Designing a minibinder against the LexA repressor

The target is the repressor LexA from Bacillota.

Target sequence: MHNILTKKQREVLEIIENLMNAKGFAPTVREIRDAVHLASVSTVYTHMEKLKEKGYITWEPSQPRTLRILKTAS

Starting binder: MKPKERRKALKEIKEAKKALRRAKSEAEFRERLIRFVDAADRAVDRGLLTAEDVREVIEFLEEVLEDPKRRKRYAFFIQYFEEELKEVEAKEAQ

Predicted starting complex, target first:
Amino acid sequence: MHNILTKKQREVLEIIENLMNAKGFAPTVREIRDAVHLASVSTVYTHMEKLKEKGYITWEPSQPRTLRILKTAS
Amino acid sequence: MKPKERRKALKEIKEAKKALRRAKSEAEFRERLIRFVDAADRAVDRGLLTAEDVREVIEFLEEVLEDPKRRKRYAFFIQYFEEELKEVEAKEAQ
């Protein structure tokens, strides 16, 4: 199982952590996209999919604000 | 709202729907789904879609994601546009 993050994947995970800490609850996908300054929702999805595959995050696709961090970036 | 830009955006979305319906593999489906959602999202970001238009995006996603494996993988996009719909509806109510 490959759990090593690329530089961009680590950046995305850190931003998700920061948003959760600042808000006290899970960010929306749009909030994540805006914070990472990515041009498209599909790019955000792809990074989140990889983070989920590597065991760093999880969410319920049909339920809003269900994003949870399972492993921190460090 | 800018009618010429809106017509161009709706045409782009329509073309992306057609391309997605013709996908012959899961790799093509994923690639063309990405093109569709990005086209729709750009149009929302530019203020070119009404709430009705966003509802149609969601209905199309529900249609192409009827397959349980595809739904599990890509339902993320349905949730995304449901959140976008609420924002567009709020702006239309102002």

Every structure and outcome here is a computer prediction, and none is a laboratory measurement.

Trial 1. The binder's helix 4 receives two swaps, K72R and Q79Y. K72 grazes target P61, and Q79 hydrogen-bonds to the backbone of target Q63. The variant is predicted to bind on par with its parent, the best design so far, which is retained. R72 finds no steady partner, while Y79 rests against target V29, Q63 and P64. The added packing may simply offset the lost hydrogen bond.

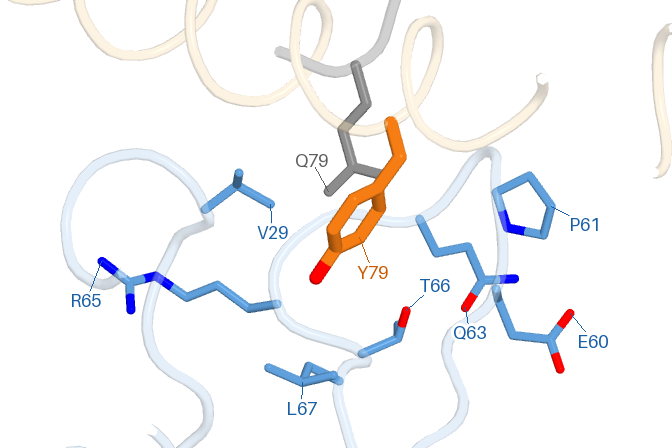
Q79Y near target V29, P61 and Q63, with the old side chain in gray, the new one in orange and target residues in blue. Only one of the repeated predictions is pictured each time, with dashes for its possible hydrogen bonds; the text follows the consensus of the predictions, so the two can differ.

Trial 2. I34H and D41R both lie in binder helix 2. I34 packs against target S42, while D41 forms a salt bridge with target R33 and touches target V41. Together the swaps are predicted to impair binding severely, and both are dropped. The variant has no reliable placement on the target. A long, positive arginine facing target R33 is a plausible cause, although the histidine may contribute.

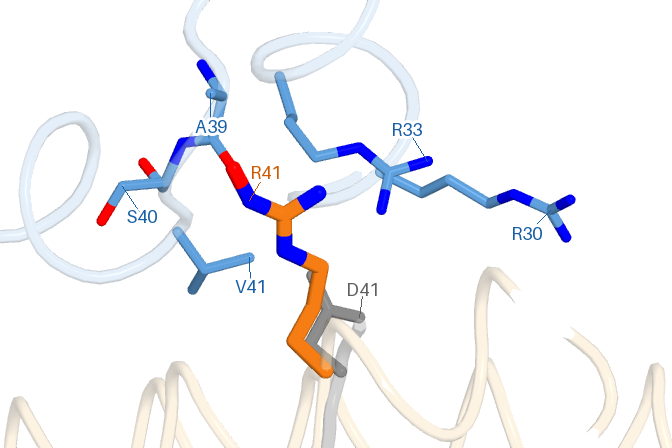
D41R near target R30, R33 and V41.

Trial 3. Q79F and Y80L change neighbors in helix 4. Q79 bonds to the backbone of target Q63, and Y80 covers target V29, R30 and V41 while hydrogen-bonding to R33. The computed result is impaired binding, so the parent stays. F79 lies along target S62, Q63 and P64, but L80 keeps only V41, and binder F77 loses its own contact with V41. Thinner packing on the target's valines may outweigh the gains elsewhere, including a salt bridge from binder E83 to target R65.

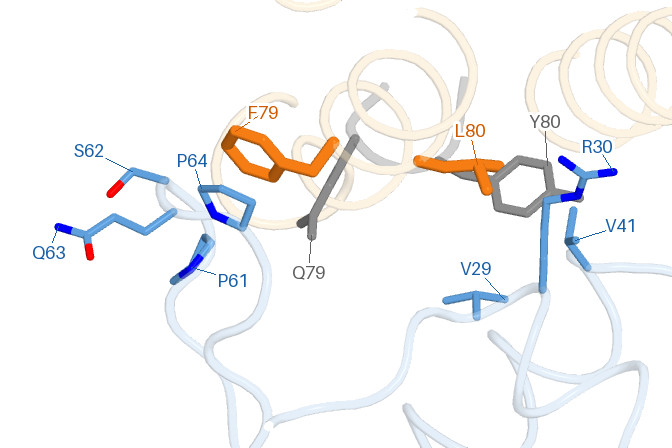
Q79F and Y80L among target V29, R30, V41 and P61 to P64.

Trial 4. E31K reverses a charge in helix 2, at a residue with no steady target contact. The variant is expected to bind about as well as the parent and is not adopted. K31 also lacks a partner, and binder E84 stops packing against target R30. This position is probably too far from the target for its charge to matter much.

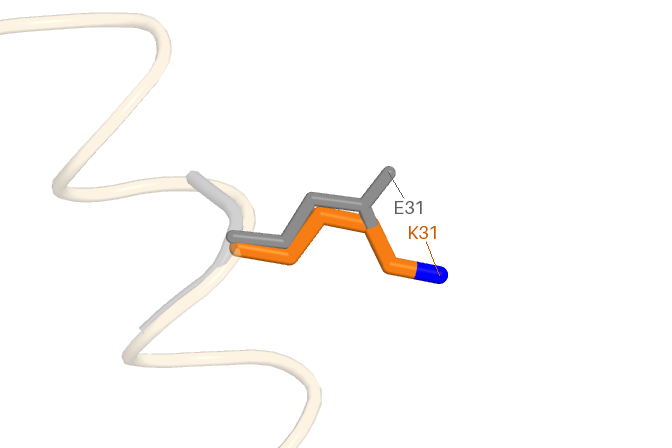
E31K, with no target residue close enough to draw.

Trial 5. E87Y replaces a helix 4 glutamate that forms a salt bridge with target R30. The swap has essentially no effect on predicted binding, and the parent stands. Y87 packs against the same arginine. An aromatic ring can sit favorably beside an arginine, which may compensate for the lost charge pair.

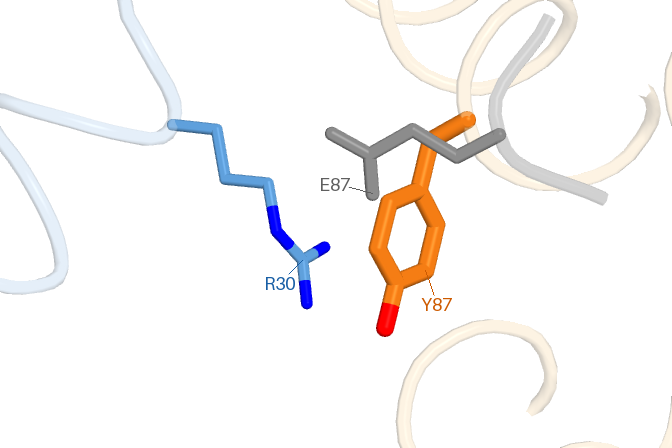
E87Y beside target R30.

Trial 6. D41S shortens the helix 2 residue that pairs with target R33 and touches target V41. The model indicates improved binding, and this variant becomes the parent. S41 hydrogen-bonds to R33 and still touches V41, while binder Y80 and E84 stop packing against target R30. The gain belongs to this single swap. A small polar group may fit between the target's arginine and valine more easily, without the cost of stripping water from a carboxylate.

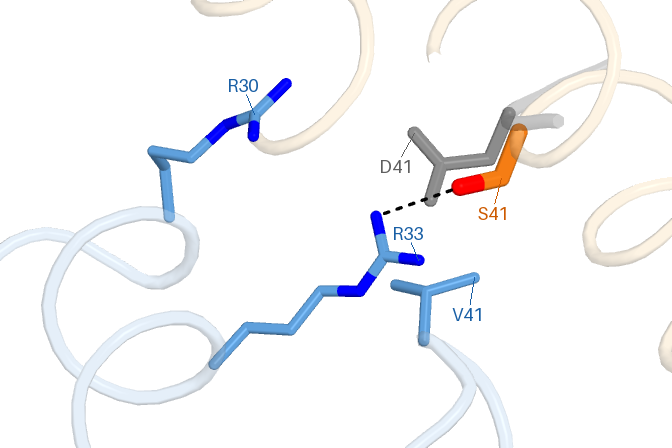
D41S near target R30, R33 and V41.

Trial 7. Q79N is combined with E87Y in helix 4. In the current parent, Q79 only brushes target E60, P61, Q63 and P64, and E87 has no steady contact. The variant is predicted to bind more strongly, and both swaps are carried forward. N79 lightly touches target Q63 and P64, and Y87 has no steady partner. Binder V37 loses target V41, and binder F77 loses target S42. These contacts do not explain the gain.

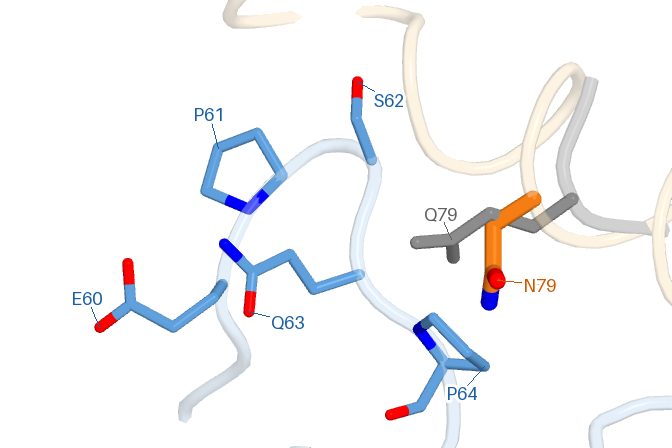
Q79N beside the target loop from E60 to P64.

Trial 8. R30N alters binder helix 2, and F76L alters helix 4. Binder R30 forms a salt bridge with target E49, while F76 nestles among target V29, Y45, M48 and W59. Introduced together, the swaps impair modelled binding, and neither is kept. N30 reaches nothing steadily, and L76 retains three partners but loses Y45. The missing charge pair, the less complete filling of a hydrophobic pocket, or both could be responsible.

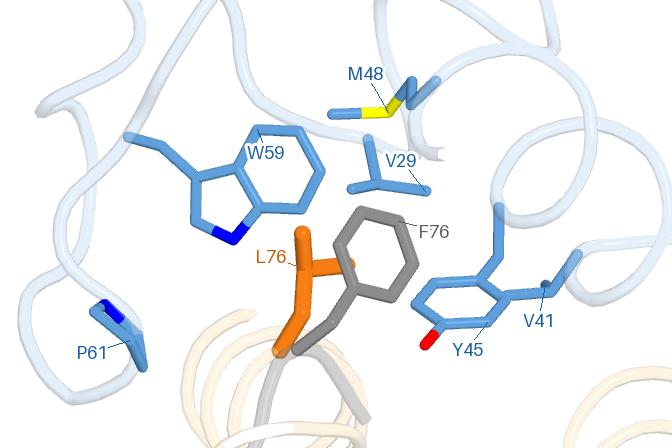
F76L among target V29, Y45, M48 and W59.

Trial 9. R73I and E83L put hydrophobic side chains into helix 4. R73 bonds through its backbone to target Y45 and forms a salt bridge with target E49, while E83 rests on target T28. The prediction is impaired binding, leaving the parent in place. I73 preserves the backbone bond but cannot make the salt bridge, and binder Y74 loses target Y45. L83 touches target T28 and P64. That extra packing apparently does not repay the removal of two charges, each near an opposite charge on the target.

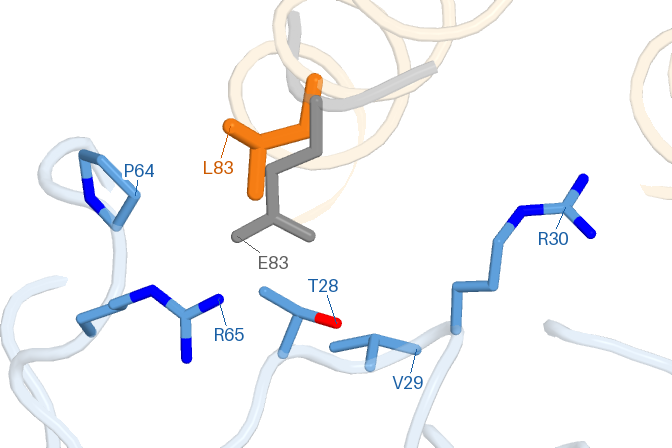
E83L near target T28, P64 and R65.

Trial 10. E83K alone reverses the charge of the residue resting on target T28. The variant is expected to bind more weakly than the parent and is set aside. K83 sits close to target R65, and the salt bridge from binder R73 to target E49 disappears. Repulsion between like charges is the likely reason, suggesting that this basic region favors an acid at binder position 83.

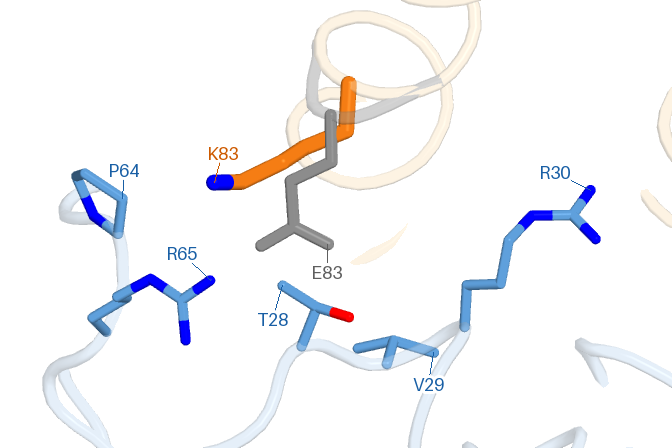
E83K near target T28, R30 and R65.

Trial 11. D38Y in helix 2 is paired with F77M in helix 4. D38 hydrogen-bonds to both the side chain and backbone of target S42, and F77 packs against target V41 and Y45. The pair is predicted to impair binding severely, so the parent is retained. No dependable bound arrangement emerges. A bulky tyrosine probably cannot reproduce the aspartate's close hydrogen bonds, though losing the ring at position 77 may matter too.

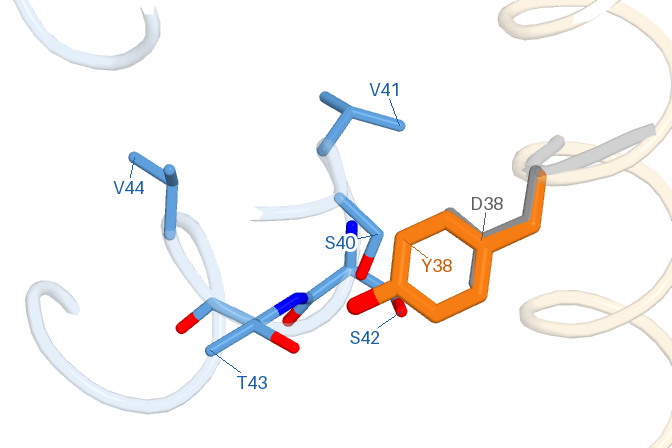
D38Y near target S40, V41 and S42, with the variant laid onto the earlier design's pose.

Trial 12. D38V and Y80F each remove a polar group. D38 bonds to target S42, and Y80 covers target V29 and V41 while bonding to R33. The model reports greatly impaired binding, and both swaps are discarded. V38 merely skims target S40 and S42, while F80 keeps both valines but loses the hydrogen bond. Binder I34, R73 and Y74 also lose contacts. As position 38 changes in trial 11 too, the loss of its hydrogen bonds is the leading suspect.

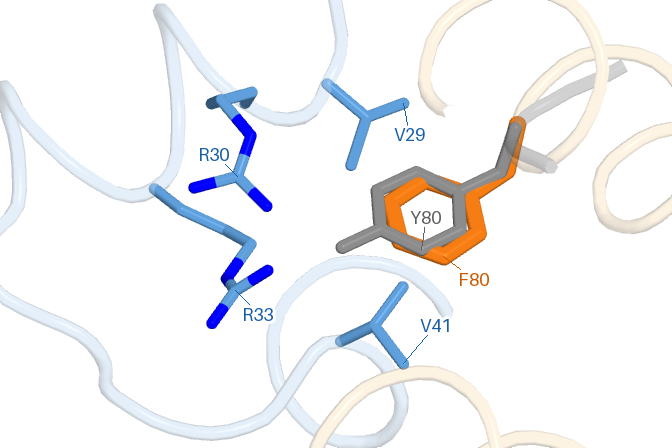
Y80F among target V29, R30, R33 and V41.

Trial 13. R30N and E83L now appear together. Binder R30 pairs with target E49, and E83 rests on target T28. The variant is expected to bind far more weakly, and the parent stays. L83 still touches T28, but N30 has no steady partner and binder R73 also lets go of E49. That target glutamate thus loses both salt bridges, while the binder loses an acid near target R65. Poorer charge matching at both sites plausibly explains the large drop.

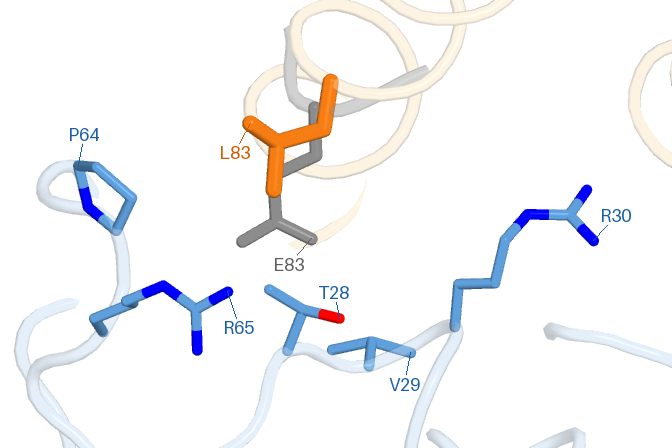
E83L near target T28, V29 and R65.

Trial 14. I34F in helix 2 accompanies K72E in helix 4. I34 packs against target S42, and K72 just reaches target P61. These swaps improve predicted binding, and both enter the parent. F34 spans target S42 and Y45, while E72 still only grazes P61. Binder V37 regains target V41, binder F77 regains target S42, and binder D38 adds a bond to the backbone of target V41. The ring probably seats helix 2 more snugly, although the two swaps are not tested separately.

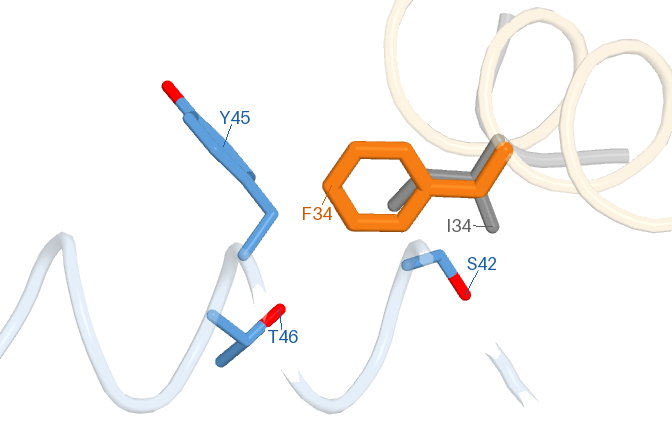
I34F beside target S42, Y45 and T46.

Trial 15. F34W and V37L enlarge two helix 2 residues. F34 lies on target S42 and Y45, and V37 lies on target V41. The computed outcome is greatly impaired binding, so neither is kept. W34 has the same partners, but L37 scarcely reaches V41. Binder R73, Y74 and A75 lose contacts with target E49, Y45 and P61, respectively. The added bulk may push the binder out of a close fit, disturbing helix 4 as well.

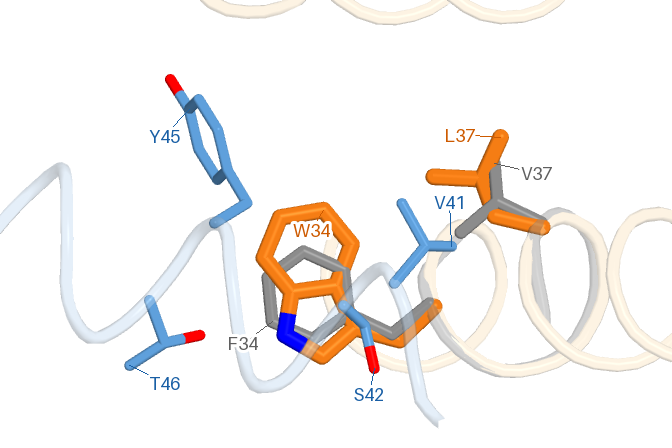
F34W and V37L near target V41, S42 and Y45.

Trial 16. E66K in helix 3 joins Y80V, E82R and K86E in helix 4. Only Y80 has steady contacts, packing against target V29 and V41 and bonding to R33. The variant is predicted to bind more strongly, and it becomes the parent with all four swaps. V80 keeps both valines, and the three new charged residues have no steady partners. Binder S41 packs against target V41, and binder E83 gains a hydrogen bond to the backbone of target V29. The tyrosine's bond to R33 therefore seems dispensable. A compact valine may allow a closer approach, but leucine fared poorly in trial 3, and the charge swaps could share the credit.

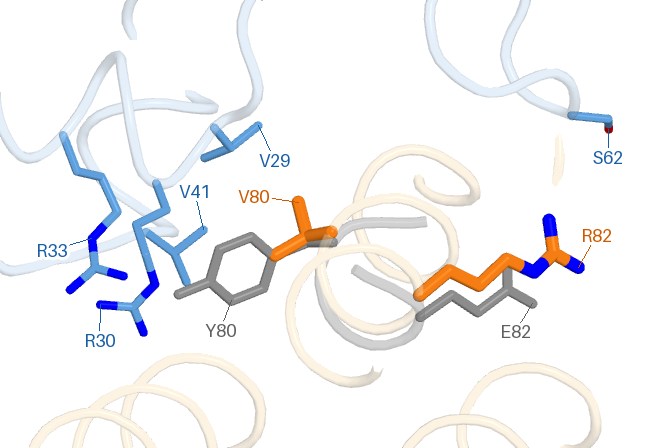
Y80V and E82R with target V29, R30, R33, V41 and S62.

Trial 17. The swaps are E15K in helix 1, D38N in helix 2, and R82K and Y87E in helix 4. E15 and R82 have no steady contacts, and Y87 now packs against target R30. D38 bonds to the side chains of target S40 and S42 and the backbone of V41 and S42. The combination impairs predicted binding and is not adopted. N38 keeps only the bonds to S42. K15 has no partner, K82 meets target S62 and P64, and E87 forms a salt bridge with target R30. Binder N79 trades target P61 and P64 for E60. The reduced network at position 38 is a likely cause, since an amide accepts hydrogen bonds less well than a carboxylate, but no variant isolates it.

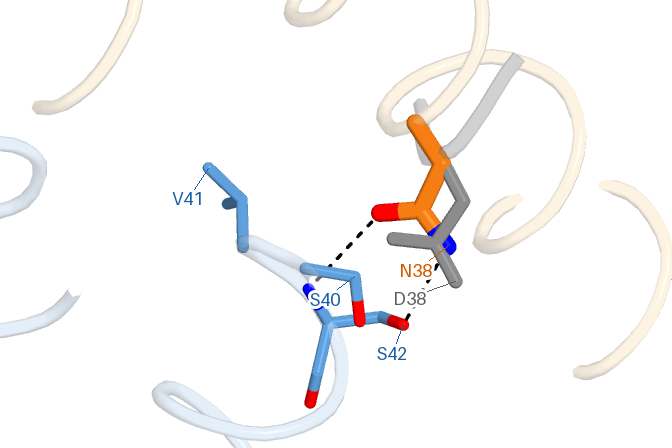
D38N beside target S40, V41 and S42.

The best design overall comes from trial 16 and is predicted to bind far better than the start, with a confidently modelled interface. It carries I34F, D41S, E66K, K72E, Q79N, Y80V, E82R, K86E and E87Y.

Final binder: MKPKERRKALKEIKEAKKALRRAKSEAEFRERLFRFVDAASRAVDRGLLTAEDVREVIEFLEEVLKDPKRRERYAFFINVFREELEYVEAKEAQ

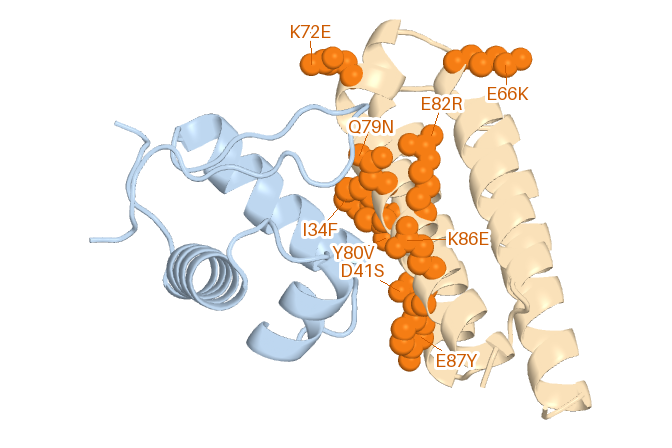
The whole final complex, with the target in pale blue, the binder in pale orange and side chains that differ from the start as orange spheres.

For this target, the predictions favor a hydrophobic center built from binder helices 2 and 4. Binder F76 fills the pocket of target V29, Y45, M48 and W59, while binder F34, Y74 and F77 surround target Y45. Compact valines at binder positions 37 and 80 cover target V41.

Around that center, the predictions favor short polar side chains: aspartate at binder position 38 for target S40 to S42, serine at 41 for target R33, and asparagine at 79 beside target P61 and P64. Charges are best matched locally. Binder R30 and R73 face target E49, binder D45 and E84 meet the target's arginines R30 and R33, and binder E83 sits by target T28 and R65. Binder position 87 appears to tolerate glutamate or tyrosine.

The models argue against positive charge at binder position 83 and probably 41, against removing the arginines facing target E49, and against enlarging binder F34 and V37 together. Every variant that replaces binder D38 is also predicted to bind worse. Most of these preferences come from combined swaps, so they remain inferences about the individual positions.